The target was the archaeal signal recognition particle 19 kDa protein.

Target sequence: MGDLRPLVIYPEYFDSRLARSAGRRLPVAECVKSPTTEELVALAKGMGLAPKAEEASHPGHWASGGGRLRLAYGGAKAELLHQLGAKLKAARRTD

Starting binder: MSIKERMKRIIYNILDILDDMNHELDEELAKGSKYAKRIRRLKKIVNKMFDISYAILAKVDKL

The two are predicted to dock like this:
Amino acid sequence: MGDLRPLVIYPEYFDSRLARSAGRRLPVAECVKSPTTEELVALAKGMGLAPKAEEASHPGHWASGGGRLRLAYGGAKAELLHQLGAKLKAARRTD
Amino acid sequence: MSIKERMKRIIYNILDILDDMNHELDEELAKGSKYAKRIRRLKKIVNKMFDISYAILAKVDKL
């Protein structure tokens, strides 16, 4: 688990409106309503990661049209998703 | 590493394994399995394991 791995992260992972079978990856209480890729890019940059938003880069087949985030990460994907979710909730709380 | 950090690392690995299980079950459903109903029941159990694992993580965060 020490090697950097390419990860793809969808905003649906953090969407409180979705069932887990529809793409949500965190508990509902740790999600937000209608998360965006732009929010995730900003948070990932603040974490010192090198995120790349994918929608403007490729004529994509985005599942919901919400875009996605690509980055390299050396830990467990679930760890990153949990950290991003916490930061996303915190950012929405101040809005 | 503290015990808190060691436990969190283990739990995150568990969550990734559960995600792998869901992926395998979803691929089997996509093939049109004759066991689809049983596979969906398994996925419900895996999803409960996700919820329990996050609950454990919350308690470990308080160590």
């Amino acid at each position: 688990m020490g090697d950097l791995r390419p990860l793809v992260i969808y905003p649906e992972y953090f969407d409180s409106r979705l069932a887990r079978s529809a793409g949500r990856r965190l508990p509902v209480a740790e999600c937000v309503k209608s998360p965006t890729t732009e929010e995730l890019v900003a948070l990932a940059k603040g974490m010192g990661l090198a995120p790349k938003a994918e929608e403007a880069s490729h004529p994509g087949h985005w599942a919901s049209g919400g875009g996605r985030l690509r980055l390299a990460y050396g830990g467990a994907k679930a760890e990153l998703l949990h950290q991003l979710g916490a930061k996303l909730k915190a950012a929405r709380r101040t809005d | 590493m503290s015990i808190k950090e060691r436990m969190k690392r283990i739990i995150y690995n568990i969550l990734d394994i559960l995600d792998d299980m869901n992926h395998e079950l979803d691929e089997e459903l996509a093939k049109g399995s004759k066991y689809a109903k049983r596979i969906r029941r398994l996925k419900k159990i895996v999803n409960k394991m996700f919820d329990i694992s996050y609950a454990i993580l919350a308690k470990v965060d308080k160590l």

None of these binders was made or tested, so every structure and binding effect described here is a prediction.

In round 1, the predicted effect of L15→V was weaker binding than in the starting design, which served as the reference. L15, on the binder's first helix, had rested against target A78, and the variant could not be placed reliably on the target. Valine is shorter and less suited to helices, so it may have fallen short of alanine's small side chain.

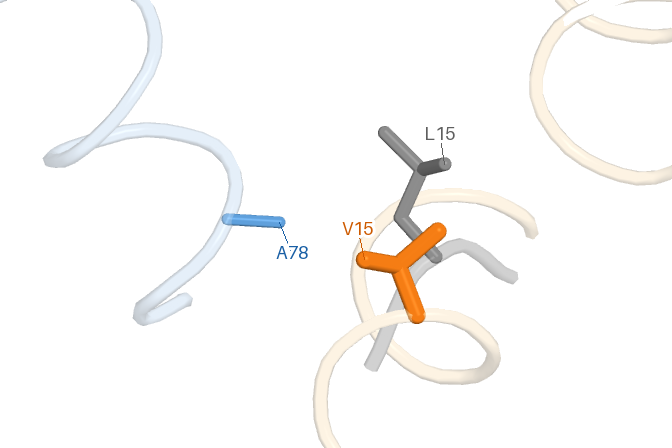
L15→V beside target A78, with the old side chain gray, the new one orange and the target blue. Only one of the repeated predictions is pictured each time, with dashes for its possible hydrogen bonds; the text follows the consensus of the predictions, so the two can differ.

In round 2, the D19→S + F50→R + Y54→R variant was predicted to engage the target less strongly than the reference. Binder D19 had formed a salt bridge with target R25. On the second helix, F50 had lain against target R20, and Y54 against target L26, P27 and H82. No dependable complex emerged. Removing an acid and adding arginines near the target's own plausibly caused repulsion, though no single replacement could be blamed.

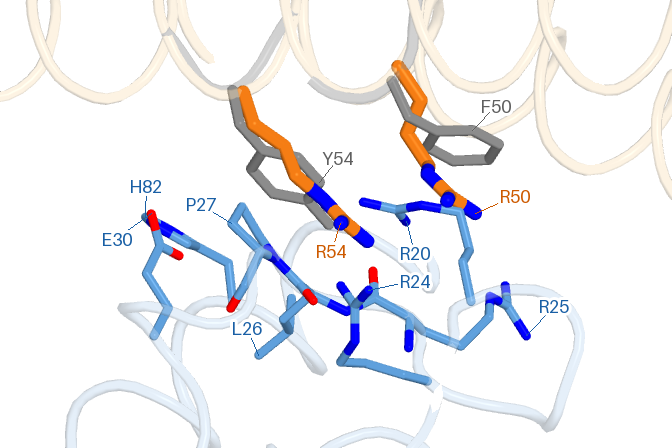
Y54→R and F50→R, overlaid on the reference pose, near target R20, R25, L26, P27 and H82.

Round 3's D51→L was predicted to be detrimental to binding. Binder D51 had made a salt bridge with target R20, which uncharged leucine could not supply, and the binder's placement became uncertain.

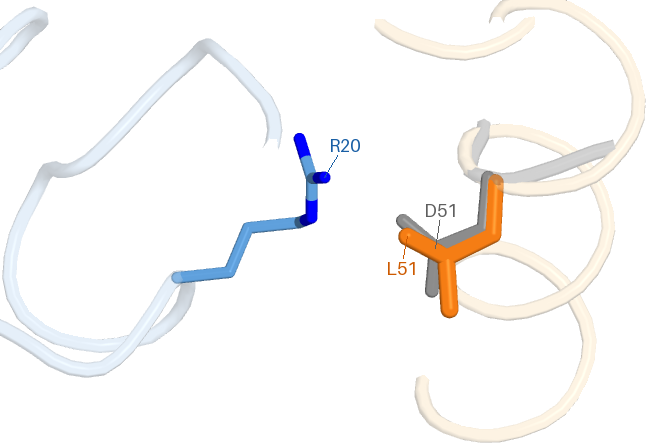
D51→L, overlaid on the reference pose, beside target R20.

The expected effect of D51→A, in round 4, was also weaker binding, again without a trustworthy pose. Since a small and a large nonpolar residue both did worse, losing the charge opposite target R20 seemed a better explanation than crowding.

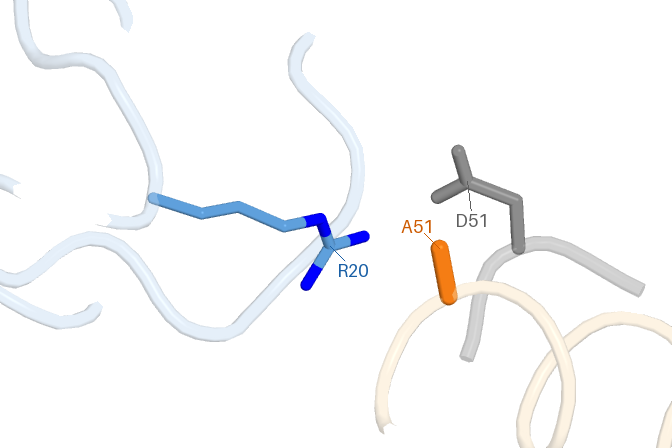
D51→A beside target R20.

Round 5's D16→M variant bound less strongly than the reference in the model. Binder D16 had hydrogen-bonded to the backbone of target K77 and A78, where a helix begins. Aspartate suits the exposed backbone NH groups at such sites. Methionine is a poor partner for them, which may explain why no clear binding arrangement appeared.

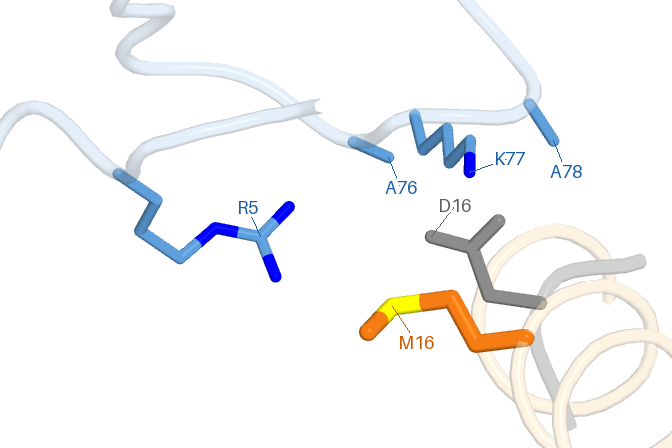
D16→M near target R5, A76, K77 and A78.

In round 6, D16→N was computed to be harmful to binding as well, and left the pose unresolved. Asparagine has nearly aspartate's shape and can still accept hydrogen bonds, so the result suggested that the negative charge itself mattered at the start of the target helix.

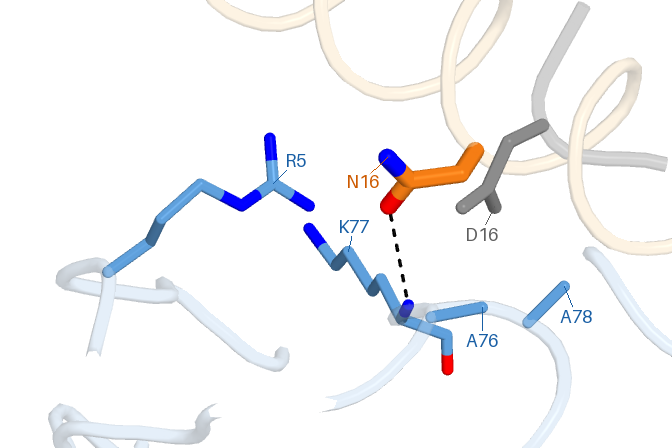
D16→N near target R5, A76, K77 and A78.

The predicted effect of L15→Y in round 7 was to weaken binding. Leucine's contact with target A78 gave way to an ill-defined complex. With both smaller valine and larger tyrosine disfavored, the position appeared to need a close fit.

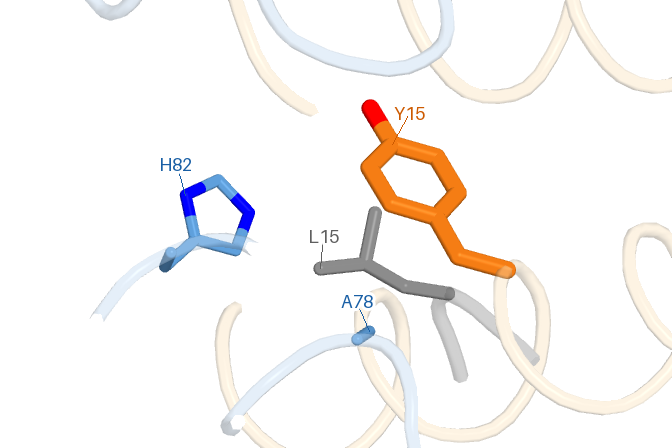
L15→Y near target A78 and H82.

In round 8, the L57→I variant was predicted to engage the target about as strongly as the reference. Binder L57 had leaned on target H82, whereas isoleucine only grazed it, suggesting that this contact contributed little. The replacement was not kept.

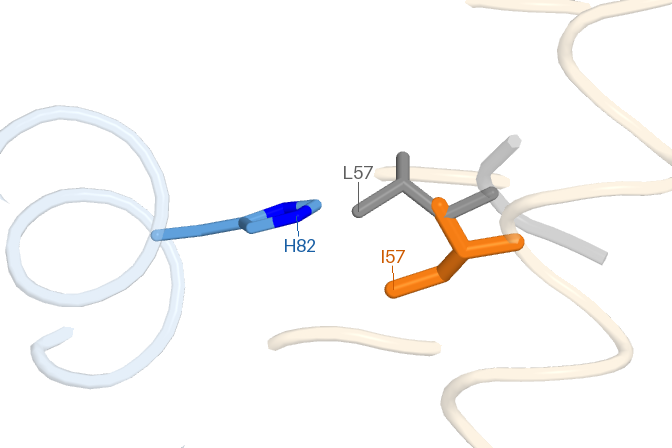
L57→I beside target H82.

Round 9's L15→W + D16→F + L57→E was modelled as unfavorable for binding. The original residues had met target A78, the K77 and A78 backbone, and H82, respectively, but the variant had no credible placement. Earlier rounds made bulk at binder position 15 and the loss of D16 reasonable suspects, although their effects were not separated here.

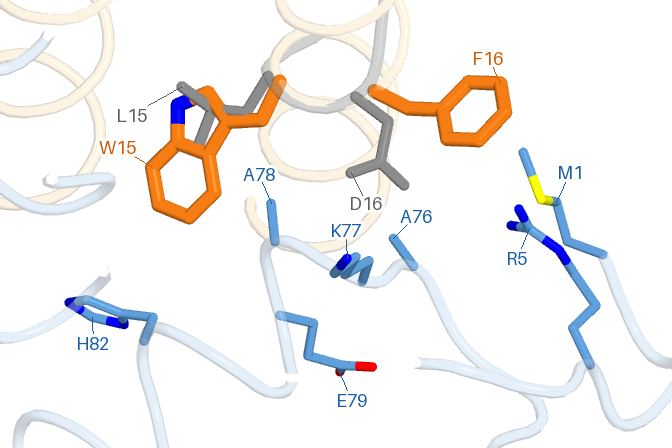
D16→F and L15→W, overlaid on the reference pose, near target A76, K77, A78 and H82.

In round 10, the predicted result of Y12→K was weaker binding. Y12, on the binder's first helix, had covered target A78, E79 and H82 and hydrogen-bonded to that histidine. Lysine might in principle have paired with target E79, but no reliable structure supported this.

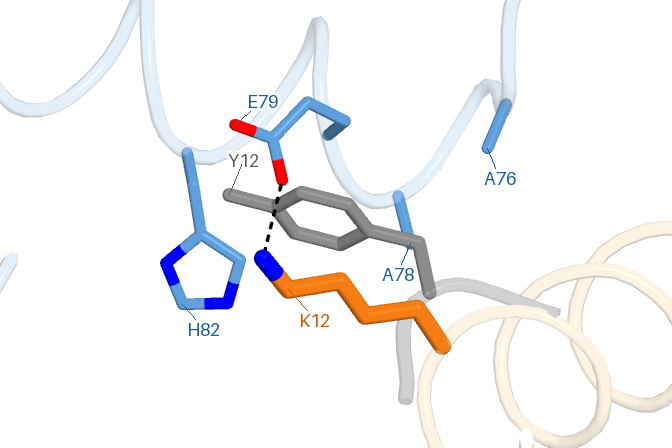
Y12→K near target A76, A78, E79 and H82.

The Y12→M variant of round 11 was computed to hold the target less tightly than the reference, and its position was uncertain. Methionine offered nonpolar surface without a ring or hydroxyl, so hydrophobicity alone seemed insufficient against target A78, E79 and H82.

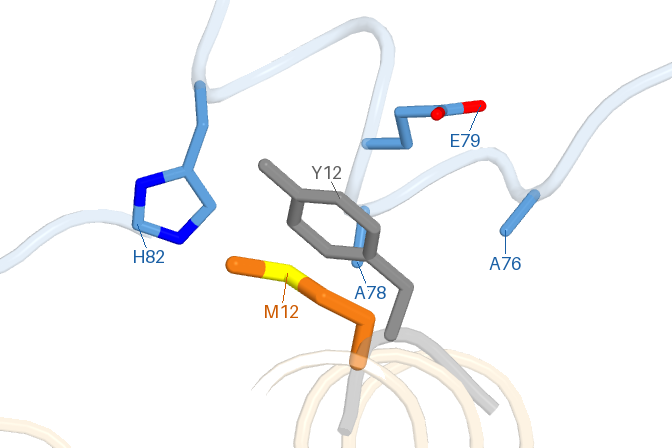
Y12→M near target A76, A78, E79 and H82.

In round 12, L15→P was predicted to be detrimental to binding, and no convincing complex formed. Besides removing the leucine that touched target A78, proline probably distorted the binder's first helix, since it lacks the backbone NH needed for helical hydrogen bonding.

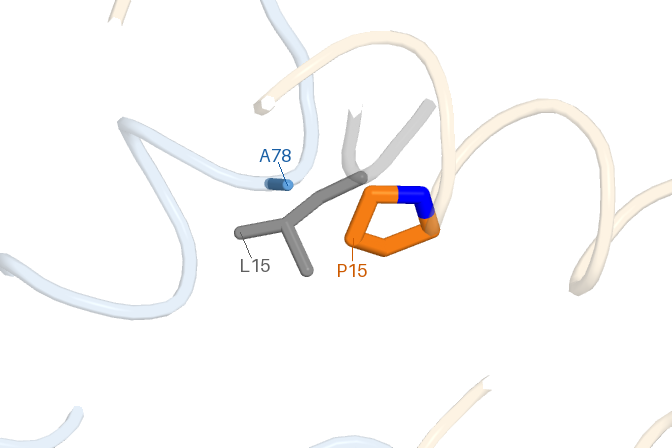
L15→P beside target A78.

The expected effect of round 13's Y12→R + N13→S + N47→S was weaker binding. Binder N13 had only brushed target A76, while N47 had rested on target R20. The variant's contacts could not be established. Losing Y12's ring and its hydrogen bond to target H82 was a plausible cause, though the serines may have contributed.

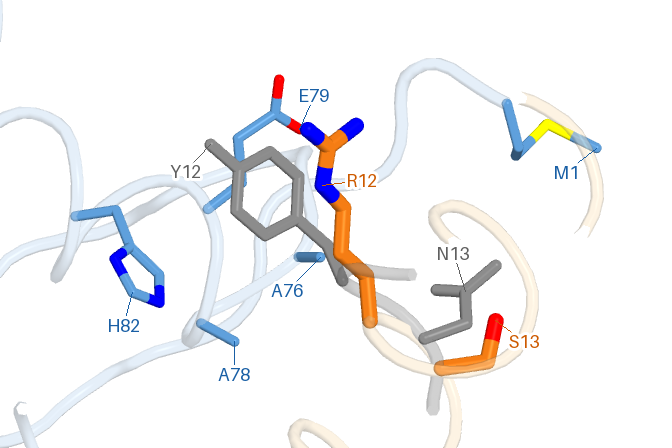
Y12→R and N13→S near target A76, A78, E79 and H82.

In round 14, the N47→Q variant was predicted to engage the target less strongly than the reference, still the starting design. Glutamine kept the amide of the residue that had touched target R20 and added one methylene group, yet the pose became unreliable. The contacts did not explain why.

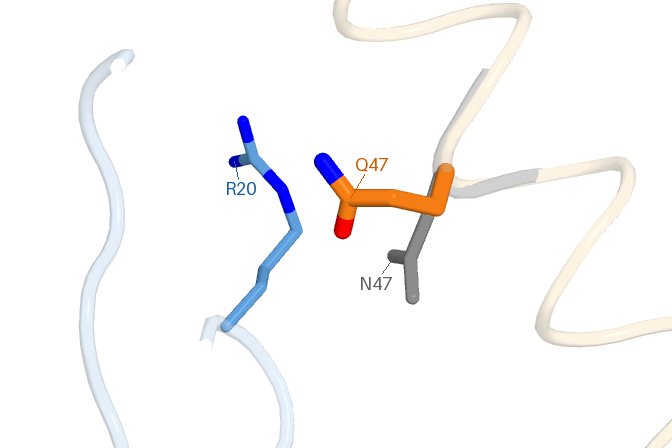
N47→Q, overlaid on the reference pose, beside target R20.

Round 15's Y54→W was predicted to be highly beneficial for binding, and the variant became the reference. Tryptophan retained tyrosine's contacts with target L26, P27 and H82 and added a hydrogen bond to the backbone of target R25. Its indole probably suited this loop by combining a broad packing face with an NH able to reach a backbone carbonyl. Elsewhere, binder D16 gained packing against target K77, while binder L57 lost its contact with target H82.

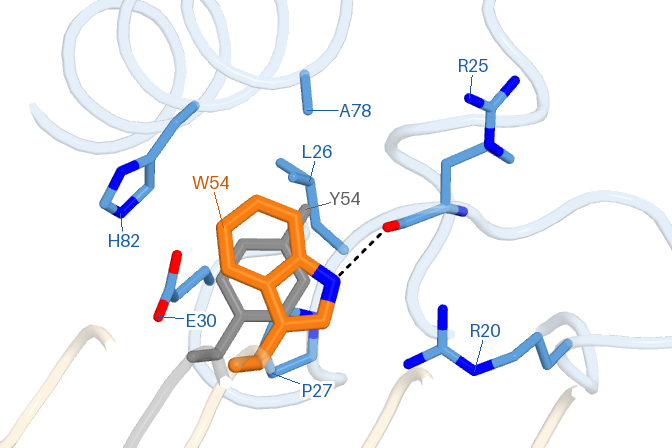
Y54→W near target R25, L26, P27 and H82.

In round 16, the predicted effect of N22→D + N47→Y + F50→M was much stronger binding than that computed for the W54 reference. Binder N22 had lacked a steady partner, but D22 formed a salt bridge with target R25, joining binder D19. Y47 kept the contact with target R20 and extended to S21, while M50 touched target R25 as well as R20. Added charge pairing and wider coverage of these arginines may both have helped, but the credit belonged to the set. All three replacements joined W54 in the new reference.

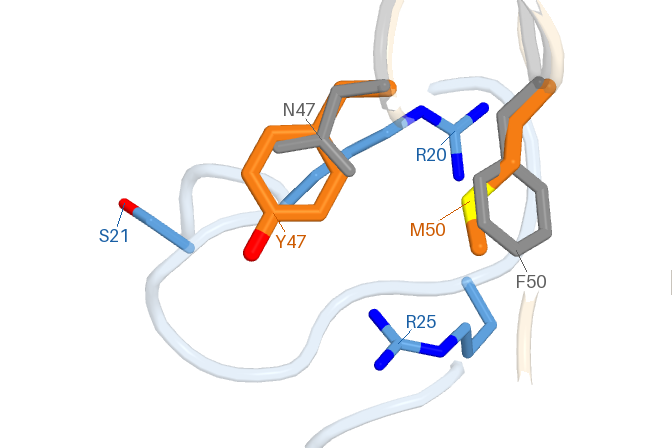
N47→Y and F50→M near target R20, S21 and R25.

Round 17's E27→R + Y47→N + L57→F was modelled as detrimental to binding relative to that reference, and was not kept. Binder position 27 had no stable target contact before or after. L57 was touching target H82 again in the reference, and phenylalanine did likewise. Restoring N47 preserved the contact with target R20 but gave up S21. That loss hinted at a role for tyrosine, although the other replacements could also have mattered.

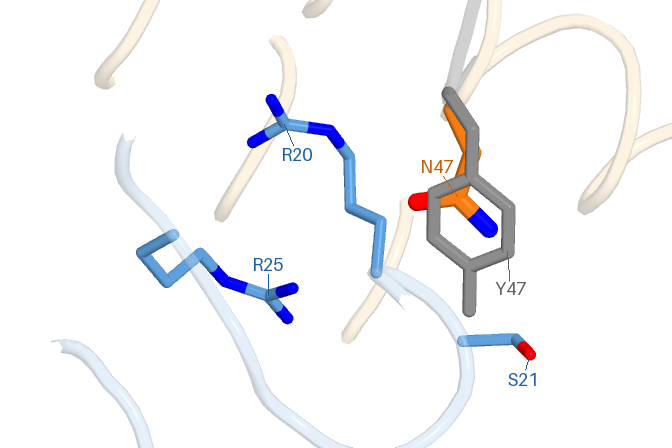
Y47→N near target R20, S21 and R25.

The best design was therefore that of round 16, carrying N22→D + N47→Y + F50→M + Y54→W. Its interface was modelled with confidence, and its predicted binding was far better than the starting binder's.

Final binder: MSIKERMKRIIYNILDILDDMDHELDEELAKGSKYAKRIRRLKKIVYKMMDISWAILAKVDKL

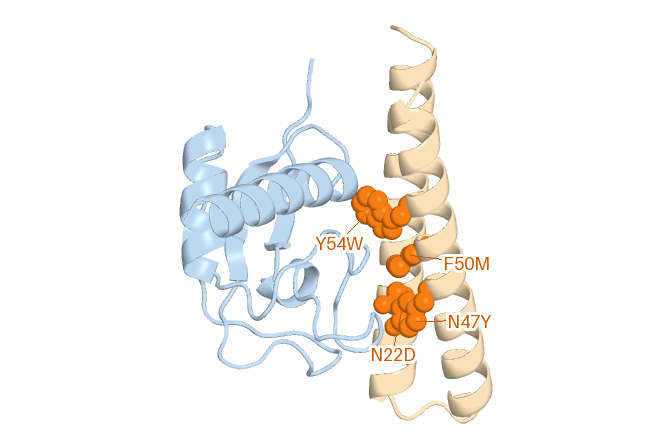
The whole final complex, with the target pale blue, the binder pale orange and side chains that differ from the start as orange spheres.

Overall, the predictions favored a binder that gripped both the target helix beginning at K77 and the loop residues from R20 to P27. Against that helix, they favored binder Y12 with its ring and hydroxyl, a closely fitting leucine at 15, and a negatively charged aspartate at 16 facing the backbone. Against the loop, they favored tryptophan at binder position 54, the only replacement that helped when tried alone, and acids opposite the arginines: D51 for target R20, and D19 and D22 for target R25. Binder Y47 and M50 broadened the packing there, though the evidence for them, as for D19 and D22, came only from combined replacements. Binder position 57 tolerated isoleucine and seemed less important.

The predictions argued against giving up Y12, resizing L15 or putting proline there, removing the charge of D16 or D51, and probably placing positive charge near the target's arginines. Even conservative replacements such as D16→N and N47→Q weakened predicted binding, so chemical resemblance alone was a poor guide to what this surface would accept.